Target, an F5/8 type C domain-containing protein from Lentisphaerota: MASNYSNVISLLSADEVVAINTTQTMVNVINAKISYFSERTRFKHLFLYVKGTHASCSKALTFYFQVSPDGVNWHDLSAISVTLSGTDVIVNSDTHVALDLGEINYIRLARVTNAETDAGYTATVNAFLGSKID

Starting minibinder: MSRKELKALIRKVFDHVVKKFPHEDSEEELFNFSYQLLVKMFKPDGISEERVDEILEEVFEEWREEKNN

A model of the two together, with the target as the first chain:
């Protein structure tokens, strides 16, 4: 019974730049398949980690995640908004509550909004899905 | 990024793993998950797997010492 797997999947294949005052549709998207880690009778622990670099901000970066049963029809999750202090890694564990693992097979990072308006405050972003089968 | 800054970020991630993982996980499992995550996270910054391992080992030993006090 190899049921104690933990795994990490990058949600972008490369870091992406998000310009000031812009909602950027992610280009290097990885549709992370999460059904491999699911059995209907077992809980999965899912964690979203977001990374931002070079943001020196009083205003938010907002990460919009989506989930899908089939890789075609996507549903928005609650967004994760963070205010960075320089180069930072932001850790968010709230995704447990938002996912019905029996009906959701994919997750992706769809868009990021950079609310900064100062020309020097572009952001470089990525996100990561951590998973653990109980 | 300086070594000091990197170590602070690595510790932040490790602390989250410790706090959120099921109580049944061994210290080794906490380390290994953190390692997998950190390697992927910092690869675009040109930080080697060996460097991540070195700094995470420091963080891990410091955490263990703190836990035992």
């Amino acid at each position: 019974m190899a049921s104690n797997y933990s795994n990490v999947i990058s949600l972008l294949s490369a870091d992406e730049v998000v310009a000031i005052n812009t909602t950027q549709t992610m280009v290097n998207v990885i549709n992370a398949k999460i059904s491999y880690f699911s059995e209907r009778t077992r809980f999965k622990h899912l964690f979203l980690y977001v990374k931002g670099t070079h943001a020196s901000c009083s205003k938010a970066l907002t990460f919009y995640f989506q989930v899908s049963p089939d890789g075609v029809n996507w549903h928005d999750l609650s967004a994760i908004s963070v205010t960075l202090s320089g180069t930072d890694v932001i850790v968010n564990s709230d995704t447990h509550v938002a996912l019905d693992l029996g009906e959701i097979n994919y997750i992706r990072l769809a868009r990021v909004t950079n609310a900064e308006t100062d020309a020097g405050y572009t952001a470089t972003v990525n996100a990561f899905l951590g998973s653990k089968i109980d | 990024m300086s070594r000091k800054e990197l170590k602070a970020l690595i510790r932040k991630v490790f602390d989250h793993v410790v706090k959120k993982f099921p109580h049944e996980d061994s210290e080794e499992e906490l380390f290994n998950f953190s390692y997998q995550l950190l390697v992927k996270m910092f690869k675009p910054d040109g930080i080697s797997e060996e460097r991540v391992d070195e700094i995470l080992e420091e963080v891990f030993e410091e955490w263990r010492e703190e836990k035992n006090n």

Every structure and every gain, loss or lack of change described here was computed, not measured.

## Variant 1: K20→N, E65→K

Binder K20, in helix 1, lay against target F47, while E65 in helix 3 had no stable target contact. The pair of mutations was predicted to be helpful, and both entered the parent sequence. N20 still met F47, and K65 remained uninvolved. Elsewhere, binder V17 reached target Y49 and binder E29 reached target N4, although binder L9 left target V89 and binder D25 approached the like-charged target D134. The added packing may explain the gain, but neither mutation could be credited alone.

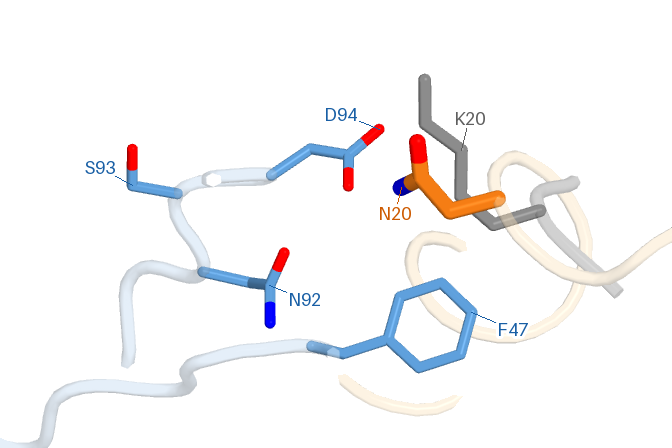
K20→N beside target F47 and N92, with the old side chain gray, the new one orange and target residues blue. In every panel, a dashed line is a polar contact in that particular model; the text follows the consensus of the predictions, so the two can differ.

## Variant 2: F33→L

In helix 2, binder F33 rested on target V8, Y49 and G130. Leucine was predicted to be very harmful and was not kept. It touched only target S6, the binder shifted, and binder H16, V17 and P22 each lost packing. The broad aromatic ring probably spanned these strand residues in a way leucine could not.

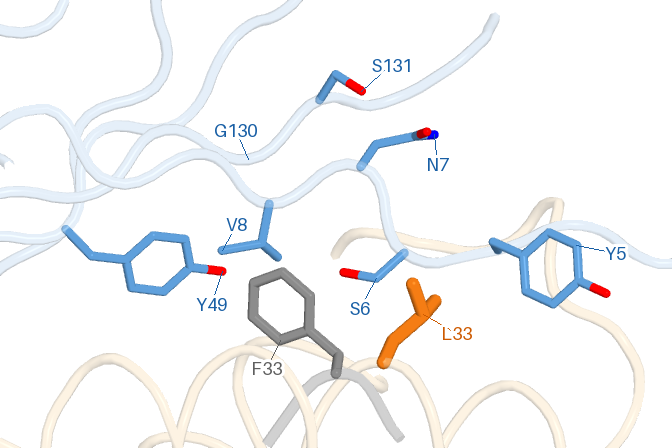
F33→L among target S6, V8, Y49 and G130.

## Variant 3: L9→R, D45→K

Binder L9, in helix 1, touched target D88; binder D45, in helix 2, sat near that same aspartate and formed a salt bridge with target K51. The combination was predicted to do substantial harm, so the parent sequence stood. R9 hydrogen-bonded to target T87, but K45 only grazed the target. Replacing an attraction to K51 with a like charge was a plausible cause, though it was not isolated.

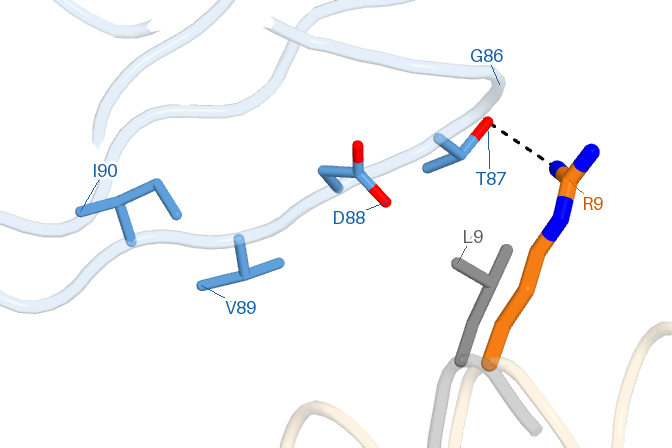
L9→R near target T87, D88 and V89.

## Variant 4: E29→M, L37→V

Both binder positions lay in helix 2, E29 against target N4 and L37 against target V8, Y49 and F128. This variant, predicted to be strongly harmful, was dropped. M29 merely brushed target S6, and V37 held V8 and Y49 but lost F128. Valine may have been too short to fill this hydrophobic patch, although position 29 could also have contributed.

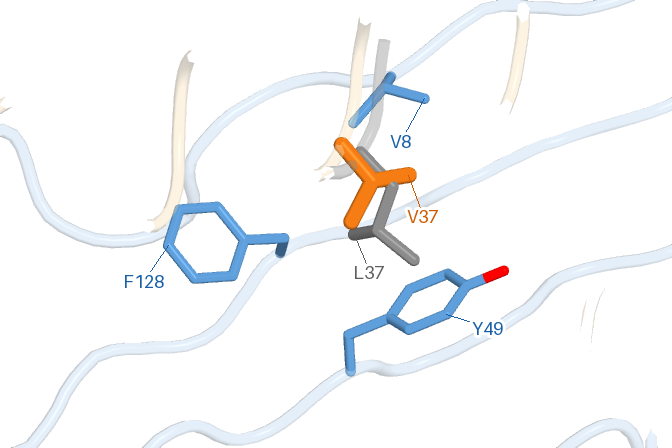
L37→V with target V8, Y49 and F128.

## Variant 5: F33→N

The binder ring covering target V8, Y49 and G130 was exchanged for a small polar amide. The prediction was a large harmful effect, and F33 stayed. In a shifted pose, N33 lay against target Y5 and hydrogen-bonded to the backbone of target S6. That bond apparently could not repay the loss of buried nonpolar surface.

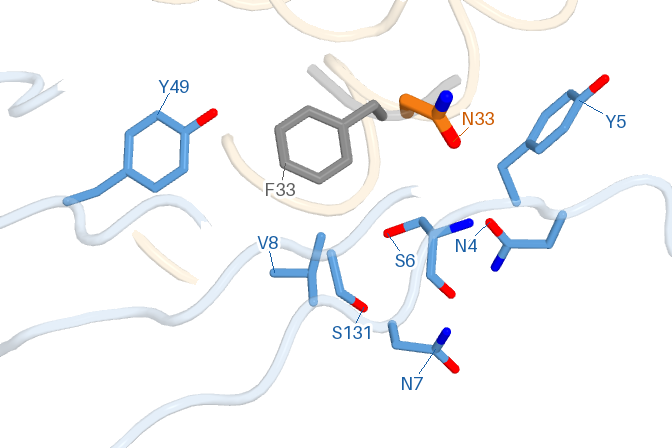
F33→N near target Y5, S6, V8 and Y49.

## Variant 6: L9→Y, L37→Y

Tyrosines replaced binder L9, next to target D88, and binder L37, seated on target V8, Y49 and F128. Together they were predicted to be very harmful and were discarded. The binder could not be placed reliably, leaving no new contacts to interpret. Crowding at position 37 was one possible explanation.

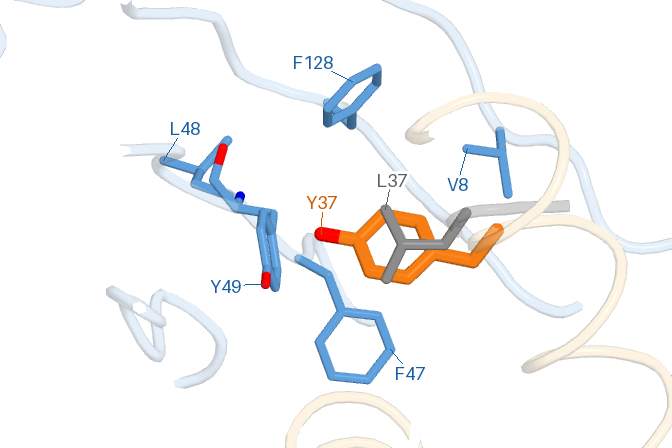
L37→Y among target V8, F47, Y49 and F128.

## Variant 7: H16→A, F33→V

Binder H16, in helix 1, leaned on target N92 and hydrogen-bonded to its side chain and backbone; binder F33 covered target V8, Y49 and G130. The mutations were predicted to be harmful, and neither was retained. A16 touched target D94 without the former hydrogen bonds, while V33 only skimmed target S6 and V8. Either loss could have mattered.

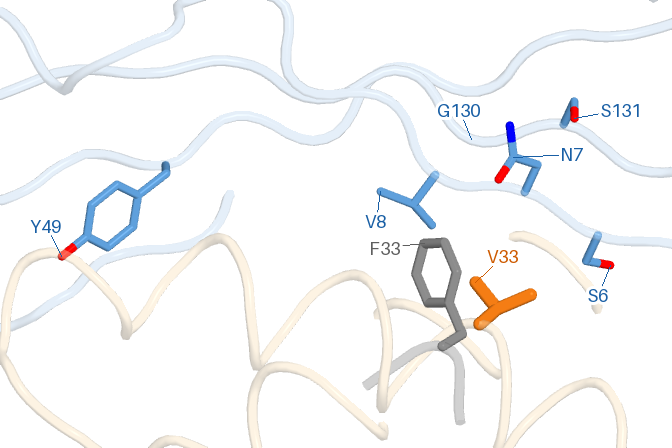
F33→V beside target S6, V8, Y49 and G130.

## Variant 8: L37→W, F42→W

Binder L37 sat against target V8, Y49 and F128, whereas its helix 2 neighbour F42 had only marginal contact with target I90. Installing both tryptophans was predicted to be severely harmful, and the parent sequence was unchanged. No dependable arrangement of the complex emerged. As with tyrosine, a large ring may not have fitted at position 37, but a second mutation again clouded the reading.

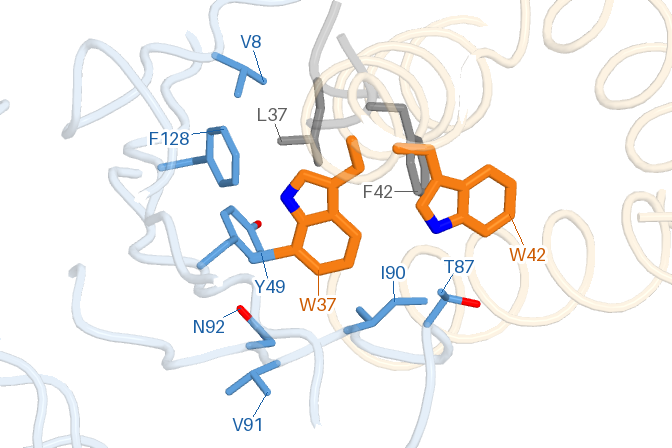
L37→W and F42→W with target V8, Y49, I90 and F128.

## Variant 9: P22→D, L37→I

P22, in a binder loop, lay against target H45 and K132, and binder L37 bridged target V8, Y49 and F128. A strongly harmful effect was predicted, so neither mutation advanced. D22 formed a salt bridge with K132 but sat close to the negative target D134, and I37 lost F128. Charge repulsion, poorer packing or both may have outweighed the new bridge.

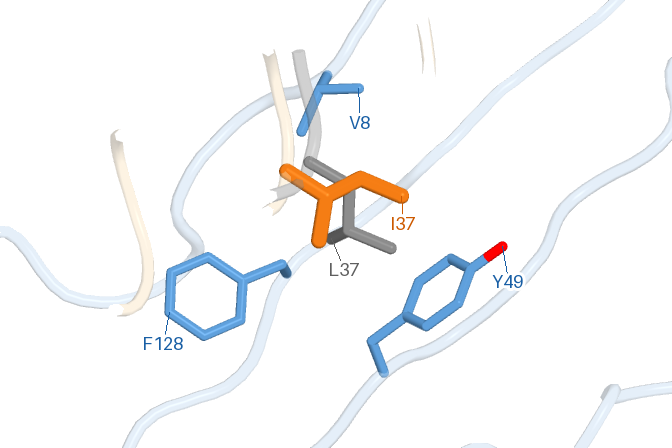
L37→I against target V8, Y49 and F128.

## Variant 10: P22→S, K40→F

Binder P22 contacted target H45 and K132, while K40, in helix 2, lay along target V8 and F128. This pair was predicted to be harmful and was set aside. S22 made no lasting contact, and the adjacent binder F21 left target F47. F40 reached only the partners lysine already had, so the ring seemingly offered little to offset the loosened loop.

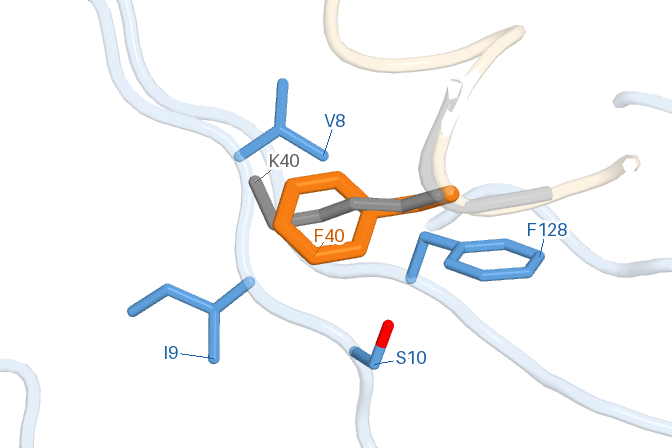
K40→F near target V8, I9 and F128.

## Variant 11: K40→Y, P44→Y

Binder K40 touched target V8 and F128, and P44, farther along helix 2, touched target D15. The two tyrosines were predicted to be highly harmful and were not adopted. Y40 kept the same partners, while Y44 spread over target S13, A14 and D15 and hydrogen-bonded to the S13 backbone. These local contacts did not explain the result, though binder V17 lost target Y49 and binder D25 lost target K132.

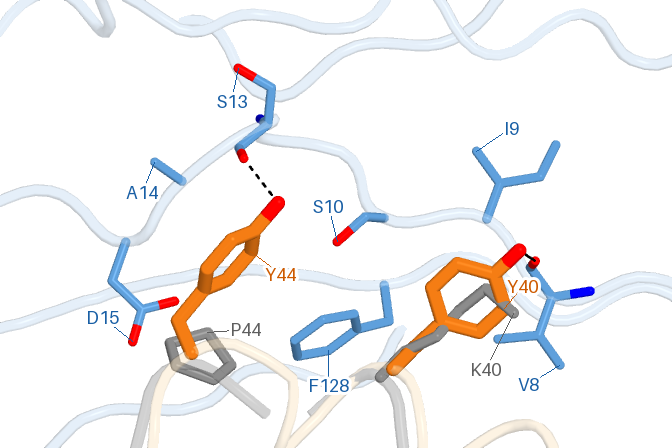
K40→Y and P44→Y with target V8, S13, A14, D15 and F128.

## Variant 12: L37→I

Here the only mutation was at binder L37, the partner of target V8, Y49 and F128. Isoleucine alone was predicted to be very harmful, and leucine remained. I37 again lost F128, and binder V17 came away from Y49. Since the two side chains are isomers, shape was the likely issue: branching next to the backbone seemed to keep isoleucine, like valine, from reaching F128. This mutation could have accounted for much of the result in variant 9.

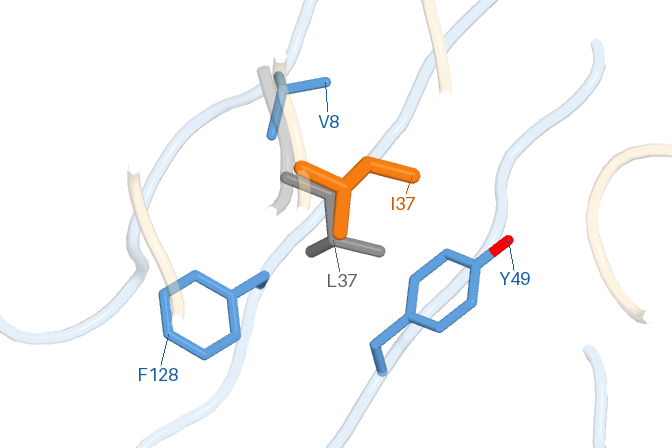
L37→I beside target V8, Y49 and F128.

## Variant 13: N20→V

Binder N20 rested against target F47. Valine was predicted to be harmless, with no clear benefit, so the parent sequence kept asparagine. V20 also met F47, while other helix 1 contacts rearranged. The position appeared to accept either a polar or a nonpolar side chain of this size.

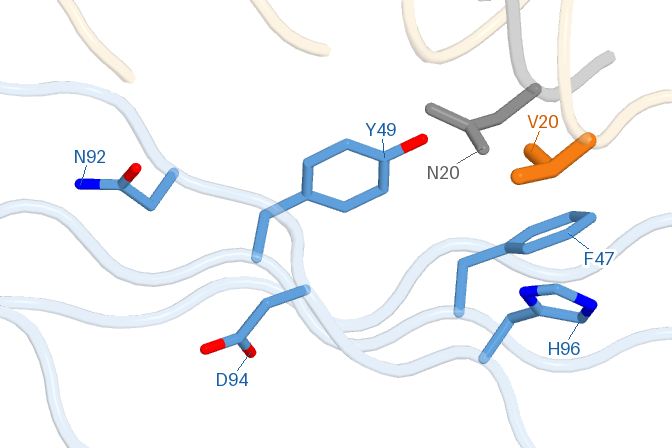
N20→V near target F47, Y49 and N92.

## Variant 14: F33→V

Binder F33, lying over target V8, Y49 and G130, became valine with H16 left intact. The mutation was predicted to be harmful and was not carried forward. V33 made only faint contact with V8, and the binder shifted. Loss of the ring was thus probably enough to explain variant 7. The contacts did not reveal why valine cost less than leucine or asparagine.

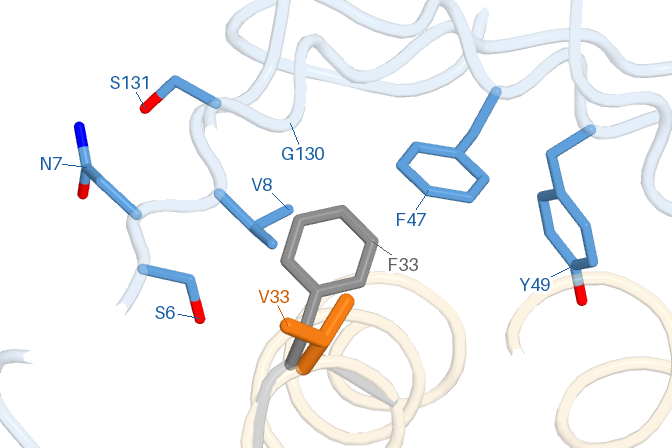
F33→V among target V8, F47, Y49 and G130.

## Variant 15: L37→I, P44→H

Binder L37 engaged target V8, Y49 and F128, and binder P44 engaged target D15. Predicted to be very harmful, the variant was rejected. I37 once more missed F128, and H44 touched target A14 instead of D15. Isoleucine had been comparably damaging alone, so little could be inferred about histidine.

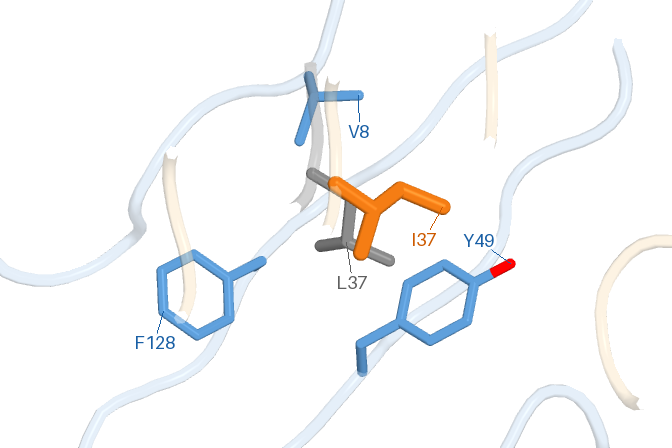
L37→I with target V8, Y49 and F128.

## Variant 16: H16→P

Binder H16 lay against target N92 and hydrogen-bonded to it. Proline was predicted to be helpful and joined the parent sequence. P16 still touched N92, without the hydrogen bonds. Binder K12 gained a salt bridge with target D88, binder K40 reached target I9, and binder D25 no longer sat near target D134. Proline usually disturbs a helix, but here it may have adjusted helix 1 in a way that improved charge pairing.

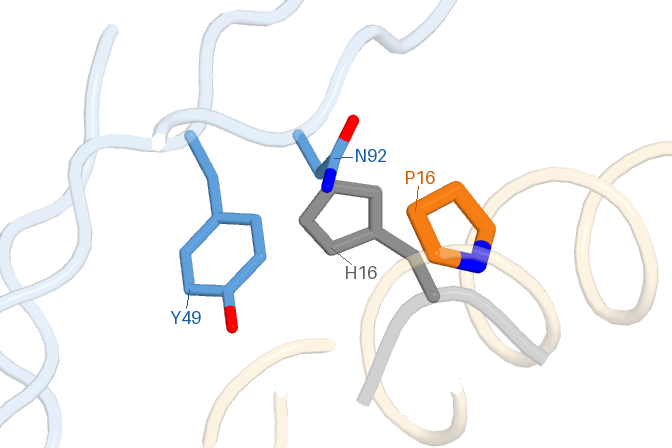
H16→P next to target Y49 and N92.

## Variant 17: K12→Q, N20→A

In the updated parent sequence, binder K12 in helix 1 paired with target D88, and binder N20 touched target F47 and T95. The prediction for these mutations was harmful, and both were left behind. Q12 lost the salt bridge and only grazed target V89 and I90; A20 kept F47 but not T95. The missing charge was a likely cost, inseparable here from the shorter side chain at position 20.

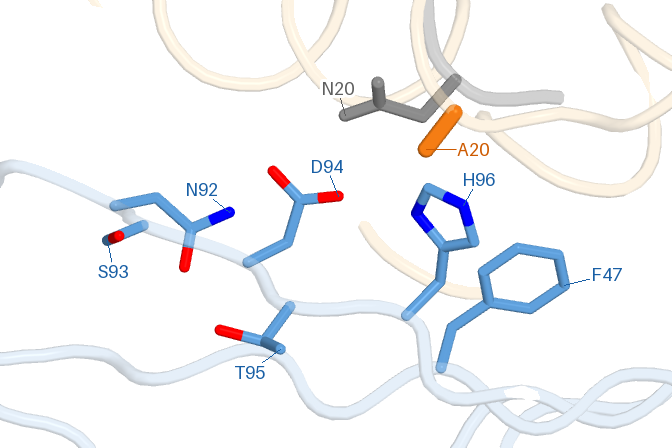
N20→A near target F47 and T95.

## Variant 18: L9→I, M41→V

Binder L9 now just brushed target V89. Binder M41, in helix 2, contacted target K51, I90 and F128 and made a backbone hydrogen bond to K51. The pair was predicted to be harmless but no real improvement, and the parent sequence stayed. Binder I9 settled against V89, while V41 exchanged I90 for target V91 and kept the rest. A backbone bond depends little on side-chain identity, which may explain the tolerance.

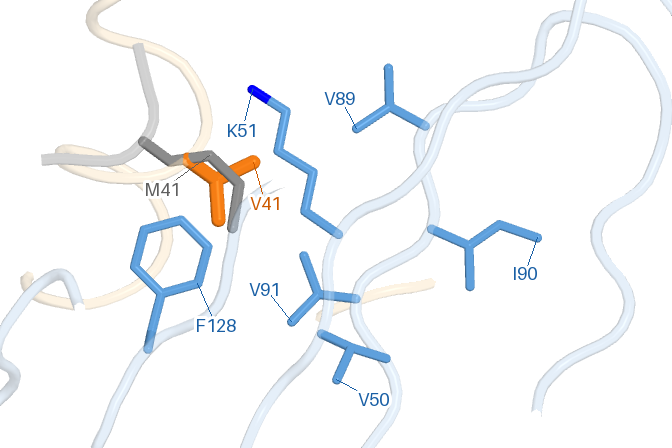
M41→V among target K51, I90, V91 and F128.

## The best design and what the target favors

The best design carried K20→N and E65→K from variant 1 and H16→P from variant 16. It was predicted to improve on the start, and its interface was modelled with confidence.

Final sequence: MSRKELKALIRKVFDPVVKNFPHEDSEEELFNFSYQLLVKMFKPDGISEERVDEILEEVFEEWRKEKNN

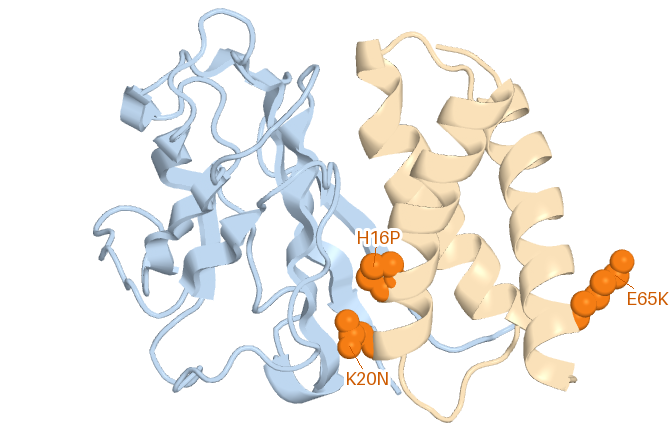
The final complex, with the target pale blue, the binder pale orange and the side chains from H16→P, K20→N and E65→K as orange spheres.

The predictions favored a binder that laid helix 2 across the target's strand surface at V8, Y49, F128 and G130, anchored by binder positions 33 and 37. Position 33 called for phenylalanine's broad ring, as every smaller replacement tried was harmful. Position 37 called for leucine, which reached target F128. Beta-branched residues missed that contact, and variants with large aromatics there, always alongside another mutation, could not be placed reliably.

Around this core, the predictions favored complementary charges, with binder K12 facing target D88 and binder D45 facing target K51, along with binder P22 against target H45 and K132. That evidence came from paired mutations, as did the case against adding aromatics at binder positions 40 and 44. Proline was preferred to histidine at binder position 16, while position 20 tolerated valine, and positions 9 and 41 together tolerated modest aliphatic swaps. Above all, the predictions argued against giving up the fit of F33 and L37, even where new hydrogen bonds or salt bridges appeared.